# Changes to an antibody Fv directed at a Vibrio ABC system middle component

A phenylalanine on one of the target's helices lay where the two chains of the antibody met, touched by loops from both. The target was the middle component of a three component ABC system from Vibrio nigripulchritudo, and the binder was an Fv comprising VH and VL. All structures and binding effects were predicted by evaluating modelled interfaces, and none was measured.

Target sequence: MTMTQATIVYALVSDKKLLSYLSKKGRIVRNVEQLVIDNPDSISNFSSKYISYIPVVFNAIQYLNDMDYIDLKEENLVLKKKKEIPKPSEIGKSADKYFKSSKNISNILSDNISDVFLNLRIEL

Starting design: VH: EVQLQQSGTVLARPGTSVKMSCKASGYTFTKYDMHWVKQRPGQGLEWIGSIFPKTGITNYKQKFKGKAKLTAVTSASTAYMEVNSLTNEDSAVYYCTRAFLLIALGYWGQGTLVTVSA VL: DIQMTQTTSSLSASLGDRVTIGCRASQDIQNFVNWYQQKPDGAVRLLIYYANRLRSGVPSRFSGSGSGTHFSLTISNLEQEDIGTYFCHQLYGLPPTFGSGTKLEIK

Structure prediction before any mutation:
């Protein structure tokens, strides 16, 4: 997972409408195009959100690296080991939505990052 | 190994345009922003703008809007900068540089010297 | 715009010295400061990012410190190859900006 992908994840889950869409029980989102078609209003300002979140995400990555959860190998984020991830009930109620959305987010973040940028209208 | 190979020295007359190139290798060209930086003789570094090669989306420092034009040809892994309406103030070394972790400029070309004289 | 200020424009030191170069940001940029070296031939490389992270392949005698608005680059055990100009930089806000540079000379 790259820094770019991490920033996209944060921007997706930080939008209440997108998070609700991605975490809905039984919903399968196969690709970024489906996300955009179903959520045109949420996508229209995605680029400015993405850019504004870069510092927040990088700070979070450094915290996770300092806590030995991840390693920064060249320009890739690597899950360092089997540290147990707290259950949603141990963190709080909104964490449940993050866990439920994870498969759909994984589908959106397929190997073709260029299509993700194009569909999300990310302007750097 | 990431490399940014820039085009050679340009001698130009005032009022003309120059287009310089930055050929990238050793990485997936479309995955990273390319930035351009100006350095006048004996002076510091000044950011001009950036381009995301896949989409062609650009950002410019205000003073370079309309003065510099950034483009990219993804099939050639090459970024370009054109500087128009040249004056003596445009005499500088111009660097292309690739983003690193979205927060820094991690790889630098060797620079292109542009000299504008009557 | 975020201004990056390097008040020392040049610095003269002897081989083996410990040298510190300062940089100030006009507003809080957290740890989002980078340091670059420009060799006399014009070649530029990233030394330090995120205030104190050493770039791969950069000698460990280079280190960075600071946060918020005050930052420094330290070169321990100065070597001949360290001659050049050192710039601080931020890519925290737009437009990205550089300090004016500090030229390092060997006595």
């Amino acid at each position: 997972m790259t820094m770019t992908q991490a920033t996209i994840v944060y921007a997706l889950v930080s939008d209440k409408k997108l998070l609700s869409y991605l975490s809905k029980k039984g919903r399968i989102v196969r690709n970024v195009e489906q996300l955009v078609i179903d959520n045109p209003d949420s996508i229209s300002n995605f680029s400015s959100k993405y850019i504004s979140y870069i510092p927040v995400v990088f700070n979070a990555i450094q915290y996770l690296n300092d806590m030995d959860y991840i390693d920064l190998k060249e320009e890739n984020l690597v899950l360092k080991k089997k540290k147990e991830i707290p259950k949603p009930s141990e963190i709080g109620k909104s964490a449940d939505k993050y866990f439920k959305s994870s498969k759909n987010i994984s589908n959106i973040l397929s190997d073709n990052i260029s299509d993700v940028f194009l569909n999300l209208r990310i302007e750097l | 190994e990431v490399q940014l190979q820039q085009s050679g020295t340009v001698l130009a007359r005032p009022g003309t345009s120059v287009k310089m190139s930055c050929k990238a290798s050793g990485y997936t060209f479309t995955k990273y922003d390319m930035h351009w930086v100006k350095q006048r003789p004996g002076q510091g570094l000044e950011w001009i703008g950036s381009i995301f090669p896949k989409t062609g989306i650009t950002n410019y420092k205000q003073k370079f809007k309309g003065k510099a034009k950034l483009t990219a040809v993804t099939s050639a892994s090459t970024a370009y900068m054109e500087v128009n309406s040249l004056t003596n103030e445009d005499s500088a070394v111009y660097y292309c540089t690739r983003a690193f972790l979205l927060i820094a400029l991690g790889y630098w070309g060797q620079g292109t010297l542009v000299t504008v004289s009557a | 715009d975020i201004q990056m200020t390097q008040t020392t424009s040049s610095l003269s030191a002897s081989l083996g010295d410990r040298v510190t170069i300062g940089c100030r940001a006009s507003q809080d940029i957290q740890n989002f400061v980078n340091w670059y070296q420009q060799k006399p031939d014009g070649a530029v490389r990233l030394l330090i990012y995120y205030a104190n992270r050493l770039r791969s392949g950069v000698p460990s005698r280079f280190s960075g410190s600071g946060s918020g608005t005050h930052f420094s680059l330290t070169i321990s055990n100065l070597e001949q190859e360290d001659i050049g100009t050192y710039f601080c930089h931020q890519l925290y806000g737009l437009p990205p900006t550089f300090g004016s540079g500090t030229k390092l000379e060997i006595k």

Residues were numbered sequentially along each chain; binder residues carry a VH or VL prefix, and unprefixed residues belong to the target. In the starting model, the phenylalanine, F58, met VH L101 and VH I103 of CDR-H3 together with VL F32 and VL Y50. VL also reached the polar residues N59, Q62 and D66, while VH extended to E75 and to the stretch from I113 to the last residue, L124. Each round was built on, and compared with, the working design, meaning the best obtained up to that point.

## Round 1: VH K31D

The model indicated that VH K31D strengthened the interface, and the change entered the working design. This CDR-H1 residue rested against I113 both as lysine and as aspartate, while a distant salt bridge between VL R53 and D66 disappeared. These contacts did not explain the gain, although a short acidic side chain may have suited the local surface better than a long basic one.

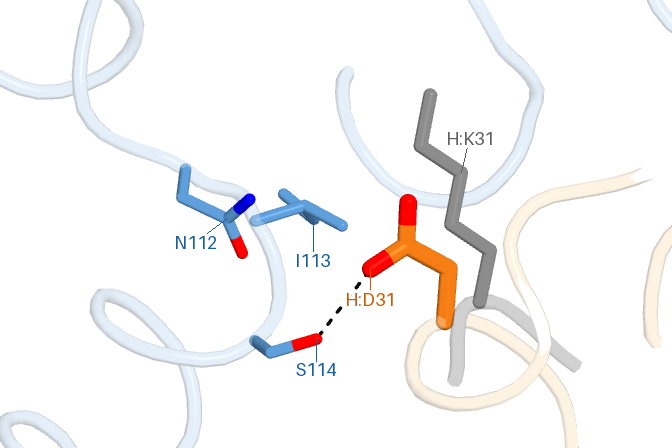
VH K31D beside target N112, I113 and S114, with the old side chain in gray, the new one in orange and the target's residues in blue. Only one of the repeated predictions is pictured each time, with dashes for its possible hydrogen bonds; the description keeps to bonds found in a majority of the models.

## Round 2: VH D33N

The main finding for VH D33N was a stronger predicted interaction, and it too was carried forward. The CDR-H1 side chain lay against L124 before and after. Elsewhere, VH F52 gained contact with S114, VH L101 reached M3, and VH L102 moved from M3 to T7. Asparagine keeps the shape of aspartate without its charge, so the change plausibly eased repulsion from E123 and the target's terminal carboxylate.

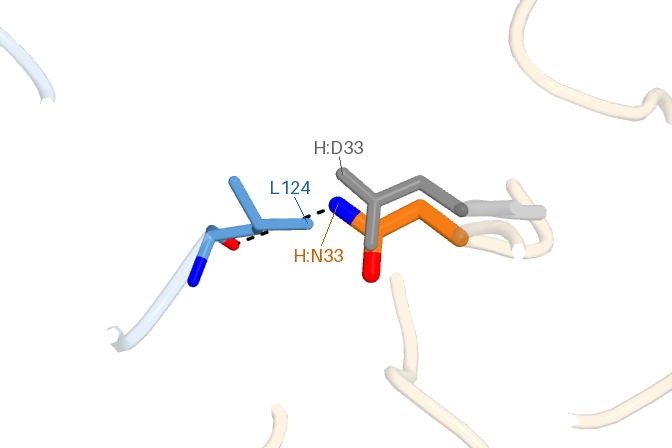
VH D33N beside target L124.

## Round 3: VH F52Y

Binding was evaluated for VH F52Y, which neither helped nor hurt in the prediction, so the working design stood. In CDR-H2, tyrosine covered S114, F117 and L124 just as phenylalanine had. The added hydroxyl appeared to have room but found no hydrogen-bonding partner on the target.

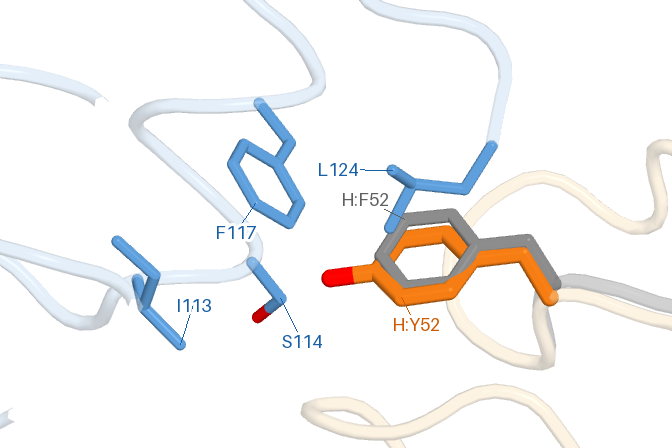
VH F52Y with target I113, S114, F117 and L124.

## Round 4: VL F32Y

According to the model, VL F32Y greatly weakened the interface, and it was discarded. The original CDR-L1 phenylalanine had nestled against P55, F58 and N59, whereas the variant could not be placed reliably on the target. A hydroxyl may have been hard to accommodate in this largely nonpolar contact, but no dependable structure was available to test that reading.

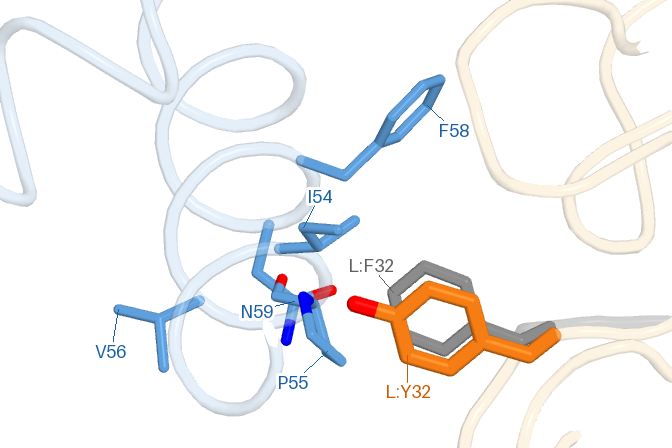
VL F32Y, laid onto the earlier design's pose, with target I54, P55, V56, F58 and N59.

## Round 5: VL R53Q

The essential point about VL R53Q was that it left the predicted interaction about the same; it was not adopted. The CDR-L2 arginine had hydrogen-bonded to Q62 and N65, while glutamine merely leaned on Q62. New hydrogen bonds, from the VH L101 backbone to E75 and from VH Y107 to E74, may have offset the loss. The positive charge here seemed dispensable.

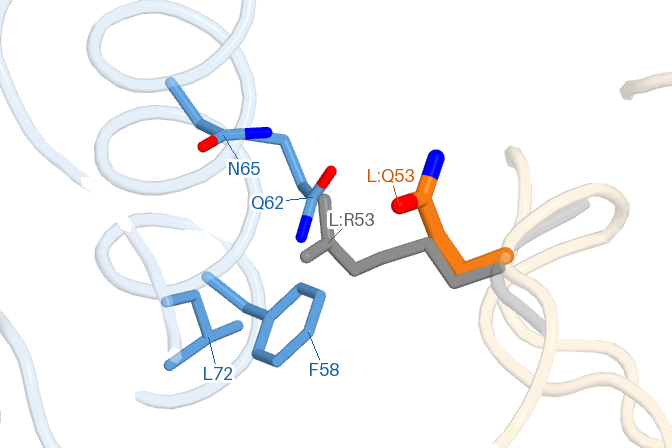
VL R53Q with target F58, Q62, N65 and L72.

## Round 6: VH T30S + VH I103M + VL F32Y + VL Y92W

Evaluation of VH T30S + VH I103M + VL F32Y + VL Y92W predicted much poorer binding, and the set was dropped. Previously, VH T30 had grazed S114, VH I103 had lain against F58, VL F32 had spanned P55, F58 and N59, and VL Y92 had covered P55. The variant had no trustworthy bound arrangement. Since VL F32Y had been similarly damaging alone, it could account for the result, leaving the other changes unjudged.

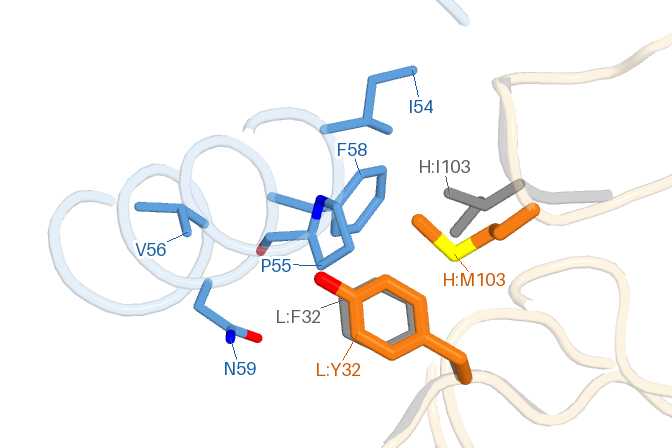
VL F32Y and VH I103M, laid onto the earlier design's pose, with target P55, F58 and N59 among the residues drawn.

## Round 7: VH F52S

In the model, VH F52S weakened the interface, and phenylalanine was retained. Serine made no lasting contact with the target where the ring had met S114, F117 and L124, and VH K54 lost its packing against D115. The likely cost was that so short a side chain gave up the ring's contacts and supplied nothing in exchange.

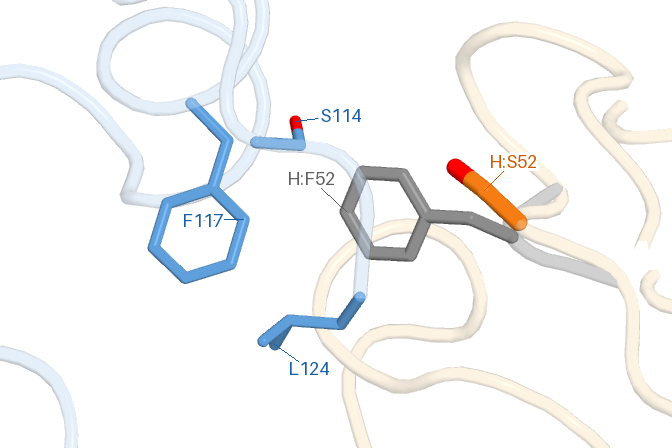
VH F52S with target S114, F117 and L124.

## Round 8: VH D31N + VH I57F + VH I103F + VL Y50H

The chief result for VH D31N + VH I57F + VH I103F + VL Y50H was a far weaker predicted interaction, and none was kept. In the working design, VH D31 touched I113 and hydrogen-bonded to S114, and VH I57 lay against E123. VH I103 and VL Y50 both met F58, the tyrosine also contacting Q62 and hydrogen-bonding to N59. The model could not settle on a position for the variant. Altering two neighbours of F58 may have spoiled the fit, but no single change could be blamed.

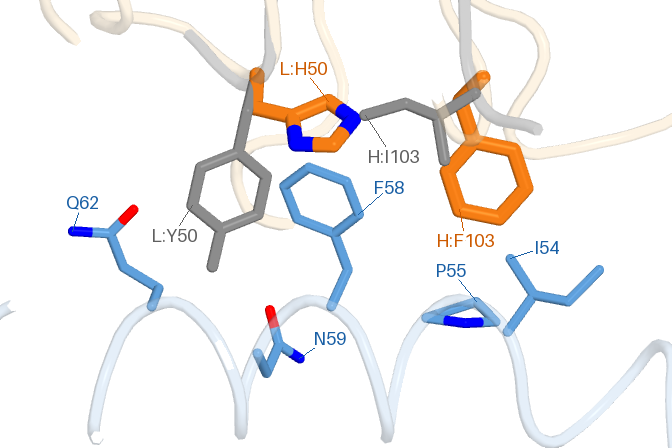
VH I103F and VL Y50H, laid onto the earlier design's pose, with target I54, P55, F58, N59 and Q62.

## Round 9: VL Y50K

When binding was computed for VL Y50K, it fell sharply, and the working design was unchanged. Lysine at this CDR-L2 position still touched F58 and hydrogen-bonded to N59. It also formed a hydrogen bond to Q62, while VL R53 lost its own bond to that residue. With the partners so similar, the penalty probably reflected the quality of packing: a flexible, charged chain is a poor substitute for a flat ring beside a phenylalanine.

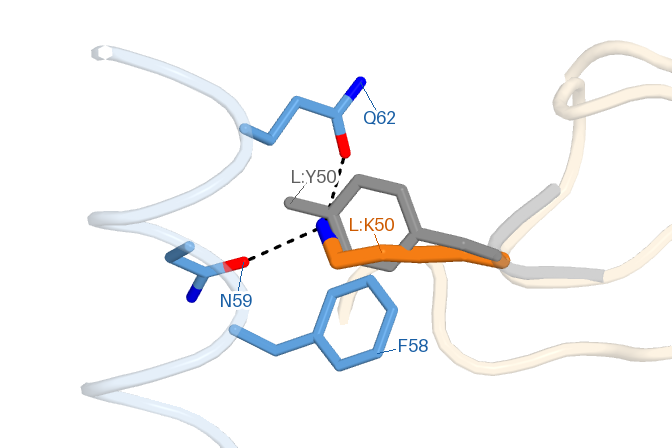
VL Y50K with target F58, N59 and Q62.

## Round 10: VL R53Y

The model showed VL R53Y weakening the interface severely, and it was set aside. Tyrosine kept the hydrogen bond to N65 but only rested against Q62, to which arginine had bonded. VH Y107 gained a hydrogen bond to E74, while VH F52 lost L124 and VH K54 lost its packing against D115. Because glutamine had been tolerated, loss of charge was an unlikely explanation; the rigid ring may instead have shifted how the Fv sat.

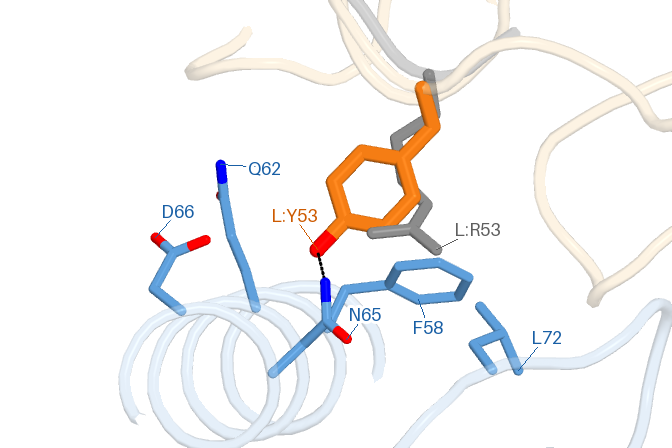
VL R53Y with target F58, Q62, N65, D66 and L72.

## Round 11: VL Q30S

What mattered about VL Q30S was that it greatly weakened the predicted interaction, so glutamine stayed. The CDR-L1 hydrogen bond to N59 gave way to a glancing contact, and VL F32 also lost touch with N59. Across the interface, packing of VH F52 against L124 and of VH K54 against D115 lapsed. Serine was presumably too short to maintain a bond that helped orient the binder.

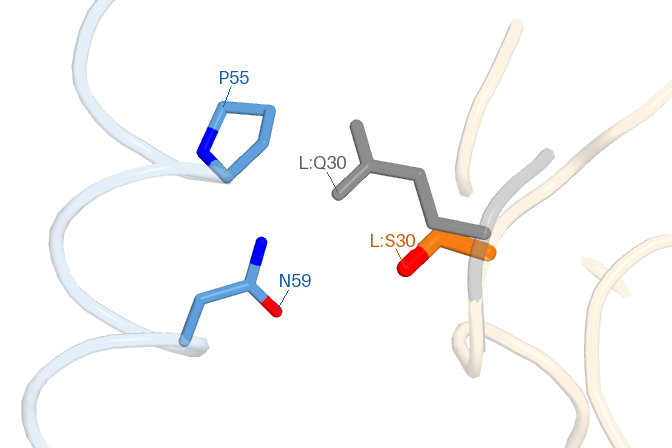
VL Q30S with target P55 and N59.

## Round 12: VH K54Y + VH Y107R + VL Y49L + VL Y50S

Binding was modelled for VH K54Y + VH Y107R + VL Y49L + VL Y50S, which hurt it badly, and the combination was rejected. VH K54 had formed a salt bridge with D115 and touched S114 and L118, while VH Y107 had only brushed E74 and E75. The framework residue VL Y49 and its neighbour VL Y50 had both lain against F58. No credible complex emerged for the variant. Losing the salt bridge or the rings beside F58 could each have contributed, but their effects were inseparable.

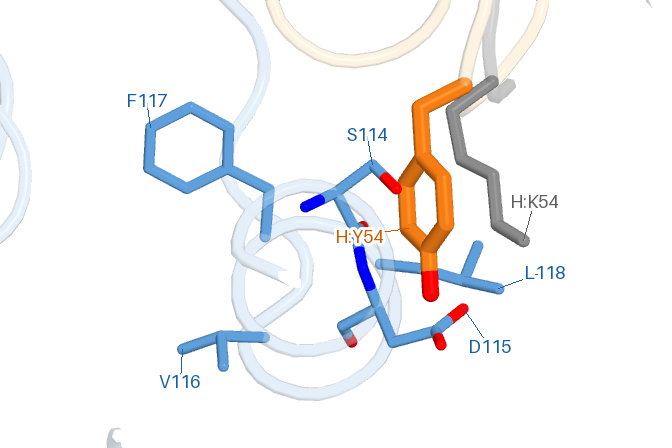
VH K54Y, laid onto the earlier design's pose, with target S114, D115, V116, F117 and L118.

## Round 13: VH R98L

The model reported a weaker interface for VH R98L, which was not retained. Arginine at the base of CDR-H3 had formed a salt bridge with E75, whereas leucine did not consistently reach the target. The hydrogen bond from VH D31 to S114 and the contact of VH F52 with L124 also vanished. The acidic loop apparently favored a long, positively charged partner.

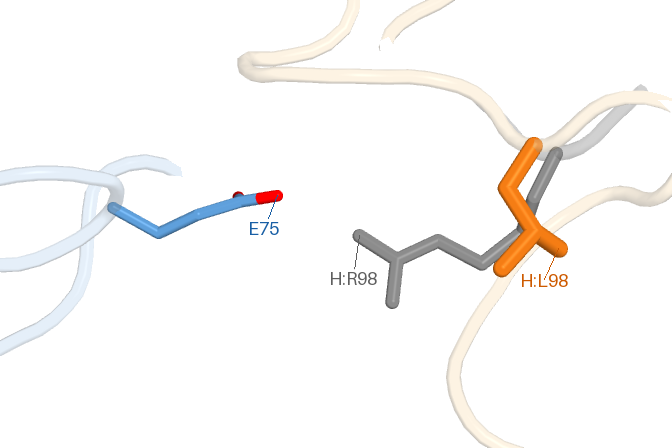
VH R98L with target E75.

## Round 14: VH Y32H

The notable feature of VH Y32H was that it left the predicted interaction essentially unaltered, and the working design stood. The CDR-H1 tyrosine had lain against E75, which the smaller histidine only skimmed. This packing therefore seemed to contribute less than the salt bridge to the same glutamate.

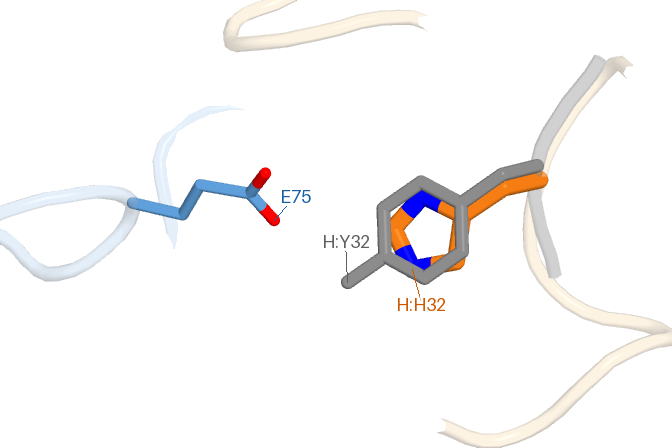
VH Y32H with target E75.

## Round 15: VH T30I + VH F52N + VH A99R + VL N52G

Binding was assessed for VH T30I + VH F52N + VH A99R + VL N52G, which helped in the prediction, and this variant became the working design. VH I30 settled against S114, which threonine had only grazed. VH N52 gave up the ring's contacts with S114, F117 and L124, but touched and hydrogen-bonded to E123. In CDR-H3, where alanine had made no persistent contact, VH R99 lay along L124 and hydrogen-bonded to its backbone. VL position 52 stayed clear of the target as either residue.

Nearby, VH N33 gained a hydrogen bond to E123, and VH H35 bonded to the L124 backbone as VH N59 ceased to do so. A polar network, including a positive charge near the acidic chain end, may thus have replaced the aromatic packing, as serine alone had not. No individual change could be credited.

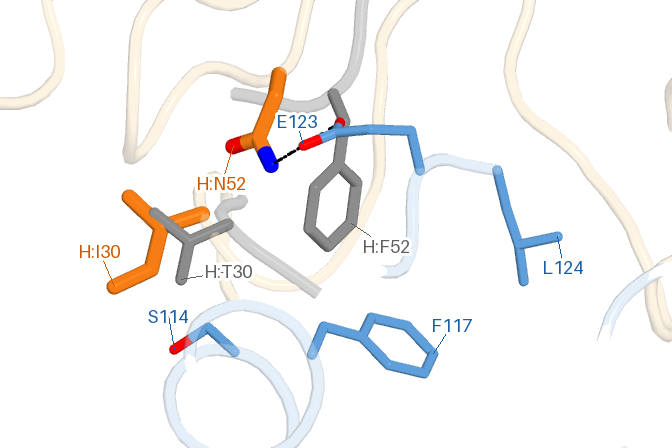
VH F52N and VH T30I with target S114, F117, E123 and L124.

## The resulting design

The best design overall was that of round 15, comprising VH T30I + VH K31D + VH D33N + VH F52N + VH A99R + VL N52G. Its predicted binding was far better than that of the starting design, and its interface was modelled with confidence.

Final design: VH: EVQLQQSGTVLARPGTSVKMSCKASGYTFIDYNMHWVKQRPGQGLEWIGSINPKTGITNYKQKFKGKAKLTAVTSASTAYMEVNSLTNEDSAVYYCTRRFLLIALGYWGQGTLVTVSA VL: DIQMTQTTSSLSASLGDRVTIGCRASQDIQNFVNWYQQKPDGAVRLLIYYAGRLRSGVPSRFSGSGSGTHFSLTISNLEQEDIGTYFCHQLYGLPPTFGSGTKLEIK

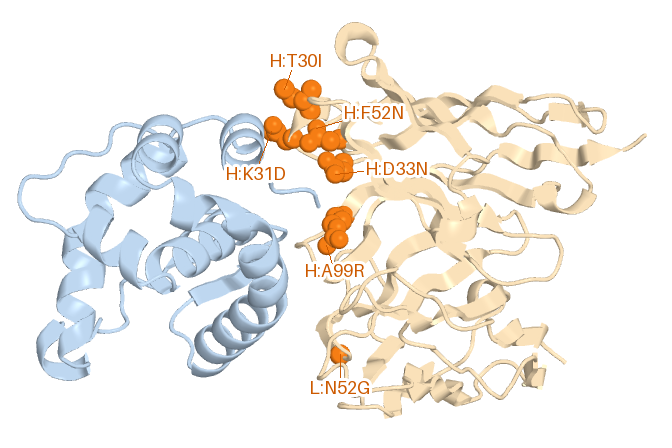
The whole final complex, with the target in pale blue, the binder in pale orange and side chains that differ from the start as orange spheres.

## What the predictions favored

Around P55, F58 and N59, the predictions favored keeping phenylalanine at VL 32, tyrosine at VL 50 and a glutamine long enough to reach N59 at VL 30. Nonpolar CDR-H3 residues at VH 101 to 103 completed this patch, although they were never varied singly. Beside Q62, VL 53 accepted a flexible polar side chain, arginine or glutamine, and E75 was best served by arginine at VH 98.

Toward the target's C-terminus, the models preferred aspartate to lysine at VH 31 and neutral asparagine to aspartate at VH 33, with VH K54 paired to D115 in the best design. VH 52 could carry an aromatic ring, or asparagine within the combination that included VH I30 and VH R99.

The changes to avoid, on these predictions, were an added hydroxyl at VL 32, lysine at VL 50, tyrosine at VL 53, leucine at VH 98, and shortening VL 30 or VH 52 to serine.